Mutating a minibinder against a sensory transduction regulator

The target is a sensory transduction regulator from Rhodospirillales, or possibly one domain of it.

Target sequence: MSQALETVAKLVHEVERGLPIAPGTLRMDDDGGVTVNRESVSSRHHFFLDGLMFHVSLMPRQDHTVFQIWAEVGYLPYSIESPQKRARLMTVLRATNGLDRAKFIVDEKQKILVLGQVEVEGAMTLADLMYETVQFLQEARPYLRALGECL

The binder is a 68-residue miniprotein with this starting sequence: MEKYLIFKIKYKDIDYIFKFGPDGSFVSLKTSDGFEFSSSDREFFLSLFAEFLRKAENGEIDIEELEE

The site is largely hydrophobic. Target helices supply L5, V8 and V12 in one stretch and L126, A127, M130 and L137 in another, a strand adds H45 through L49, and E16, D128 and R141 provide charges. All structures and outcomes here are computed, with prediction standing in for any assay. Each variant is made from the current lead, the best design so far, and compared with it.

What does G34->H + E65->N do, when binder G34 only grazes target R141 and binder E65 hydrogen-bonds to target S2? The variant ranks about level and is not kept. Histidine still grazes R141 and asparagine preserves the bond, which apparently needs no charge.

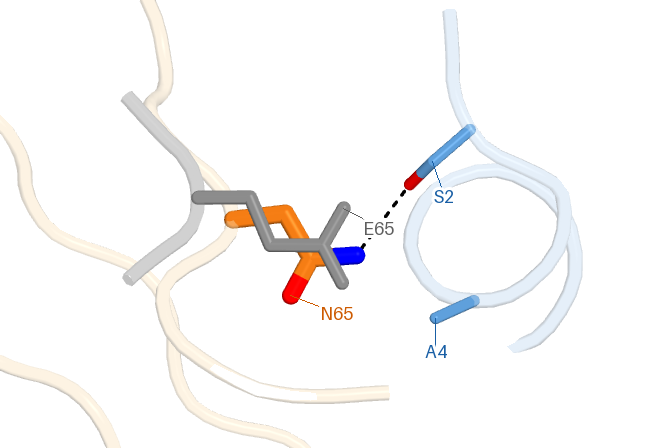
E65->N near target S2 and A4, with the old side chain gray, the new one orange and target residues blue. Throughout, dashed lines are the polar contacts of just the one model drawn; the text goes by what most predictions agree on, which may be fewer bonds.

How about Y16->R + L46->E, where the binder's strand tyrosine rests on target M130 and its helix leucine brushes target V12 and V15? This ranks far lower, and the binder cannot be placed reliably. Charges beside hydrophobic surface are a plausible cause, though either mutation could be responsible.

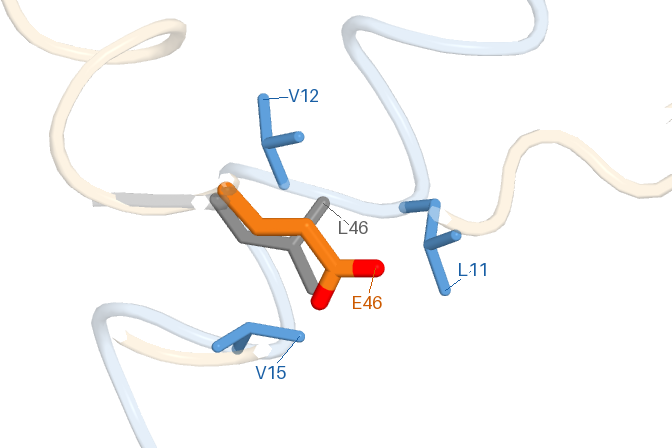
L46->E beside target L11, V12 and V15.

What follows from F37->L + L48->F + E51->F? Binder F37 touches target F47, M130 and L137; binder L48 meets target L126, A127 and M130; and binder E51 hydrogen-bonds to the backbone of target L126 and A127. The variant underperforms badly in silico, with no dependable binding arrangement. Crowding or lost hydrogen bonds might explain it.

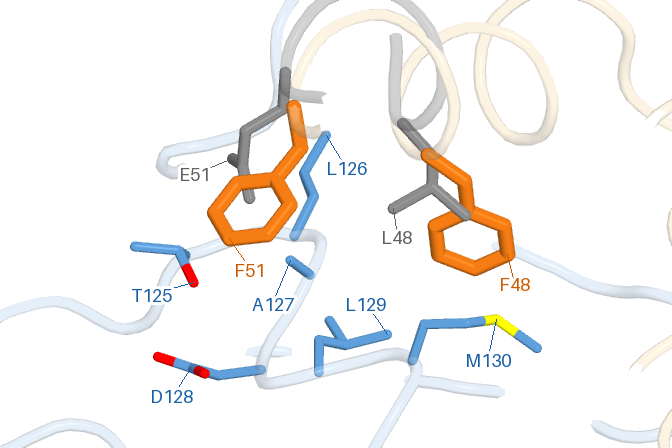
E51->F and L48->F, laid onto the earlier design's pose, with target T125 through M130.

Where does F7->V + Y11->I land? On the binder's first strand, F7 covers target A4, L5 and V8, while Y11 touches target A127 and hydrogen-bonds to target D128. It ranks far lower. Valine scarcely reaches target L5, isoleucine finds no lasting contact, and binder K12 loses its salt bridge to D128. The smaller side chains probably lack the reach of the rings.

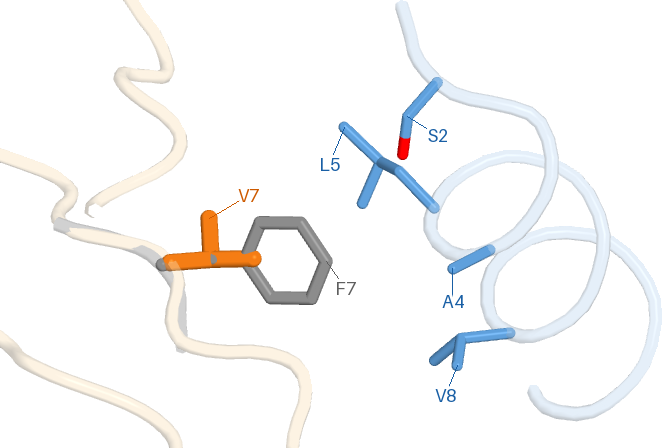
F7->V among target S2, A4, L5 and V8.

And Y16->S + F44->Y, given that both binder residues touch target M130, and F44 also meets target H45, L126 and L129? The pair underperforms in silico. The new tyrosine bonds to the backbone of target L126, but M130 loses contact with binder positions 29, 37 and 44, and serine hardly reaches it. Uncovering this methionine likely costs more than the bond returns.

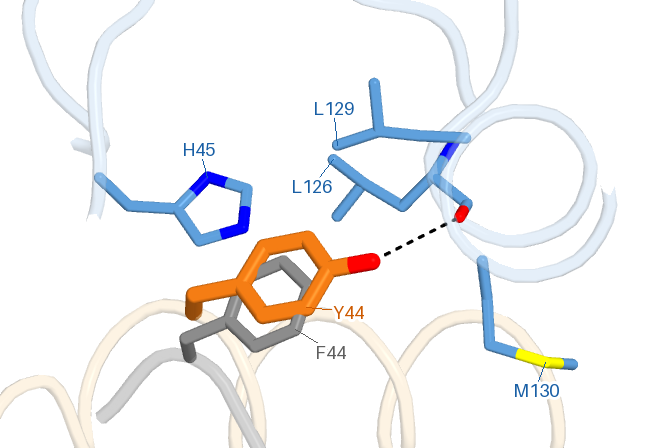
F44->Y with target H45, L126, L129 and M130.

What happens with F7->E + E51->L, which replaces the ring on target A4, L5 and V8 and the glutamate bonded to the target backbone? The ranking falls sharply, and no trustworthy placement emerges. Glutamate suits a hydrophobic patch poorly and a leucine side chain cannot hydrogen-bond, so both are suspects.

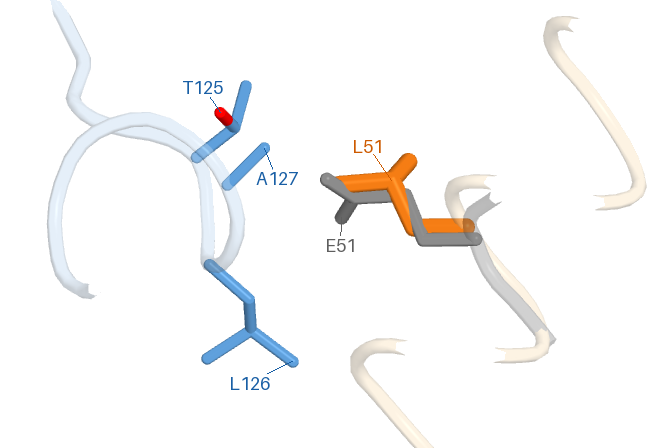
E51->L next to target T125, L126 and A127.

Does E36->K matter, reversing the charge of a binder strand residue that skims target F48 and L49? The ranking hardly moves, and the starting design remains the current lead. Lysine skims the same residues, suggesting a position too peripheral for charge to count.

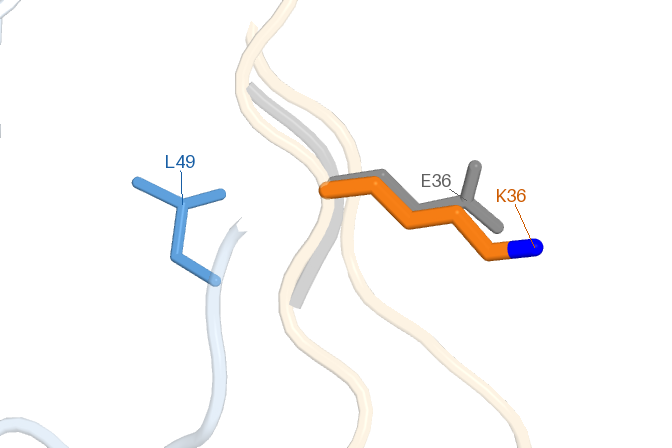
E36->K beside target L49.

What of Y11->F + E51->S, involving the binder's hydrogen bonds to target D128 and to the backbone of target L126 and A127, respectively? This ranks higher and becomes the current lead. Phenylalanine gives up its bond but lies against target A127, D128 and Y131, while serine keeps the backbone bond to A127. Retaining a ring and a polar group may be what distinguishes this from earlier attempts here, though neither mutation is tested alone.

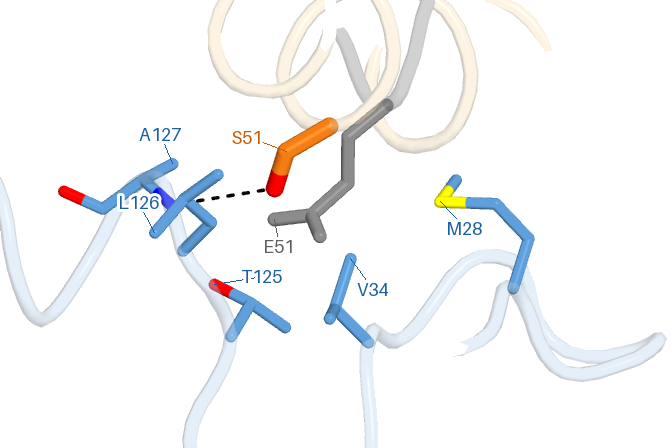
E51->S with target T125, L126 and A127.

How does F35->Y + D41->Y fare, when binder F35 sits among target L49, V134, L137, Q138 and R141, and binder D41 hydrogen-bonds to target H45? It ranks far below the current lead. Binder Y35 keeps only L137 and R141, and binder Y41 loses the bond. The added hydroxyl may fit poorly, or the loop at position 41 may not accommodate a ring.

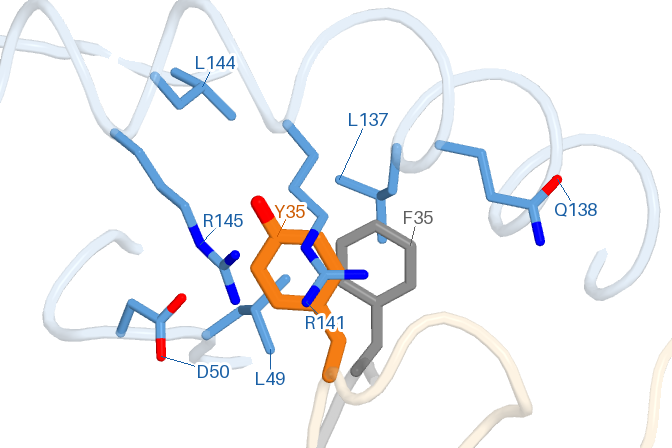
F35->Y near target L49, L137, Q138 and R141.

What about F52->L alone, at a binder helix position resting on target A127? The variant underperforms heavily in silico. Leucine still touches A127, although binder F11 parts from target Y131. The ring may support its neighbors, but the contacts do not explain so large a drop.

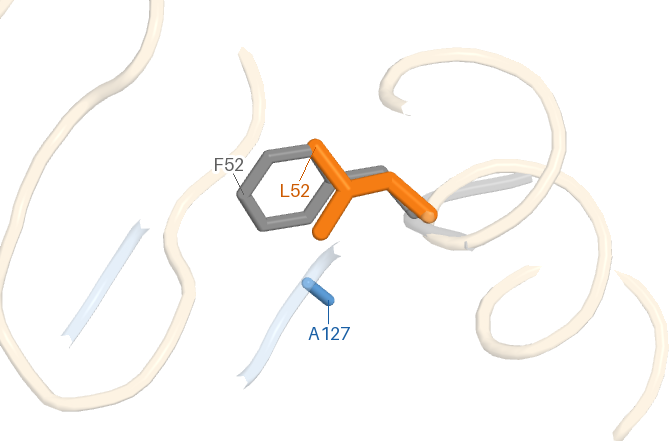
F52->L beside target A127.

Then what does F35->I do, replacing the ring that spans target L49, V134, L137, Q138 and R141? It comes out about even and is not adopted. Isoleucine touches only L137, while binder Y16 and F44 gain contact with target M130, perhaps compensating. A ring here seems dispensable.

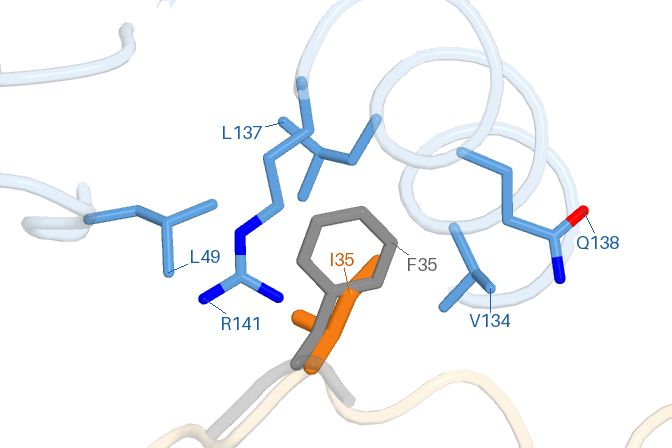
F35->I with target L49, V134, L137, Q138 and R141.

What comes of S47->L, where a serine on the binder's helix just reaches target L19 and L126? It outperforms the current lead in silico and takes its place. Leucine settles against target E16, L19 and L26, probably burying surface that serine left open.

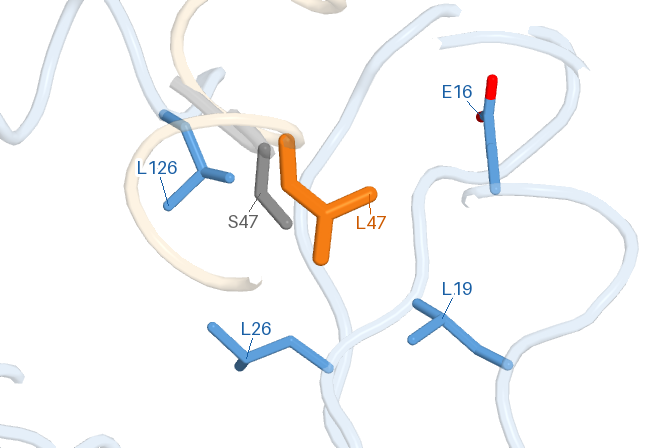
S47->L among target E16, L19, L26 and L126.

How does D41->N compare, given that this binder loop aspartate leans on target H45 and hydrogen-bonds to it? It ranks lower. Asparagine keeps the bond but loses the packing, so fit or charge near that histidine may matter in this design.

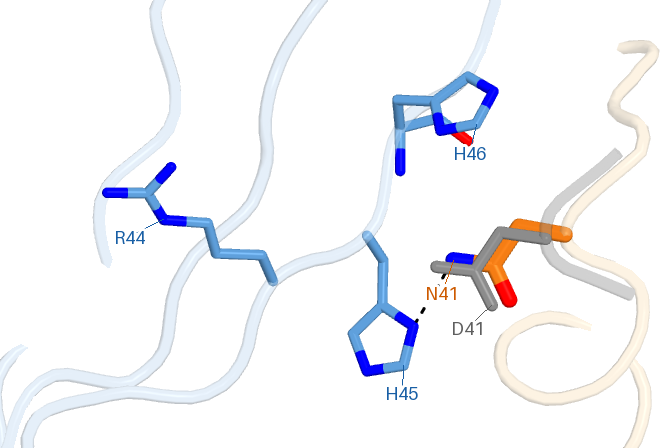
D41->N near target R44, H45 and H46.

And E43->R, at a binder helix glutamate touching target L19? The ranking is essentially unchanged, so the current lead stays. Arginine bonds to the backbone of target V15 and L26 and touches target V15 and T25. The cost of shedding water may offset these new bonds.

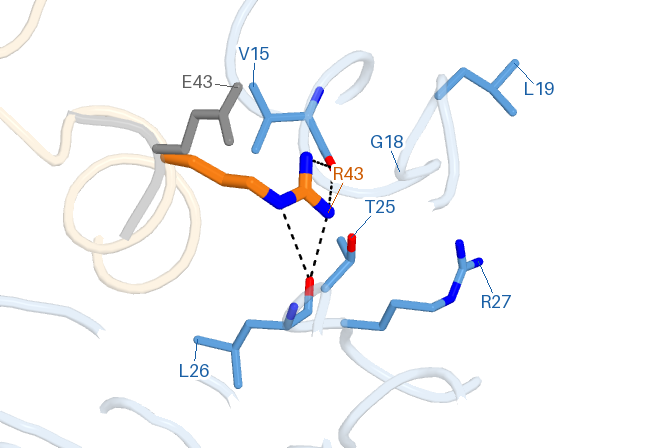
E43->R with target V15, L19, T25 and L26.

What is the effect of D33->T + E43->R + L48->V? Binder D33 hydrogen-bonds to target Q138 and R141, binder E43 touches target L19, and binder L48 meets target L126 and M130. The variant ranks higher, and all three mutations are carried forward. On the target, threonine now contacts V134 and Q138, arginine V15, and valine M130. Since E43->R alone was neutral, the gain probably involves the other two or the combination.

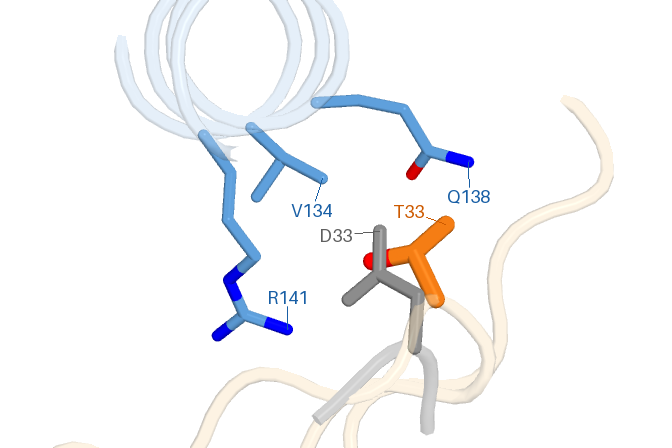
D33->T beside target V134, Q138 and R141.

Where does D23->K + D41->N + D62->E rank? In these binder loops, D23 grazes target T7, D41 now bonds to target H46, and D62 has no regular partner. The result is a near tie, and the mutations are not kept. Positions 23 and 62 stay peripheral, while asparagine holds H46 and adds a bond to its backbone. The changed partner may explain why D41->N seems tolerated here, though its companions could mask a cost.

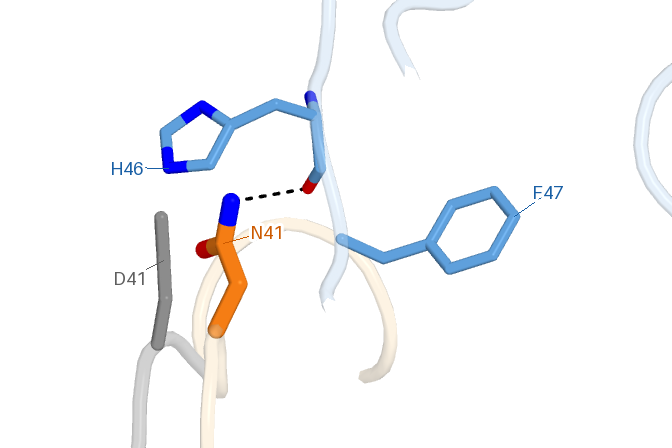
D41->N with target H46 and F47.

The best design therefore carries Y11->F + D33->T + E43->R + S47->L + L48->V + E51->S. It ranks far higher than the start, and its interface is predicted with confidence.

Final sequence: MEKYLIFKIKFKDIDYIFKFGPDGSFVSLKTSTGFEFSSSDRRFFLLVFASFLRKAENGEIDIEELEE

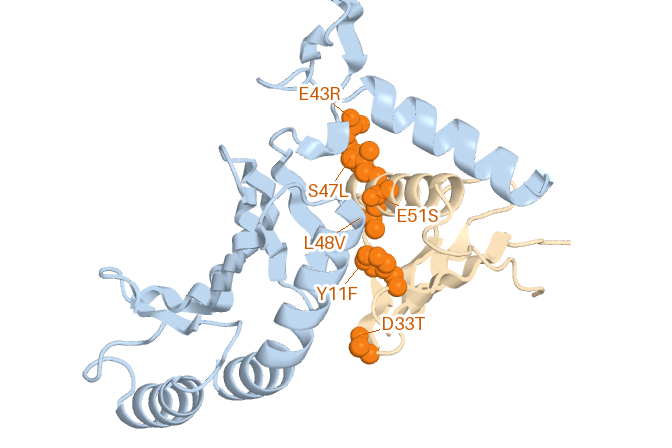
The final complex, with the target pale blue, the binder pale orange and side chains that differ from the start as orange spheres.

So what does this target want from a binder? The predictions favor broad hydrophobic cover: binder F7 on target L5 and V8, binder F11 and F52 at target A127, and binder F37 and F44 around target F47 and M130. Single mutations give the clearest support for phenylalanine at binder position 52 and for leucine at 47, facing target E16 and L19. Binder position 35 accepts phenylalanine or isoleucine, while threonine at 33 and valine at 48 are favored as part of a group.

Among polar contacts, the predictions favor a residue such as serine at binder position 51, bonded to the backbone of target A127, and aspartate as the safer choice at 41, beside target H45 and H46. They argue against shrinking the binder's rings at 7, 11, 16 and 52, placing charges at 7, 16 or 46, making 51 hydrophobic, or putting tyrosine at 35, 41 or 44, although most of these warnings rest on combined mutations.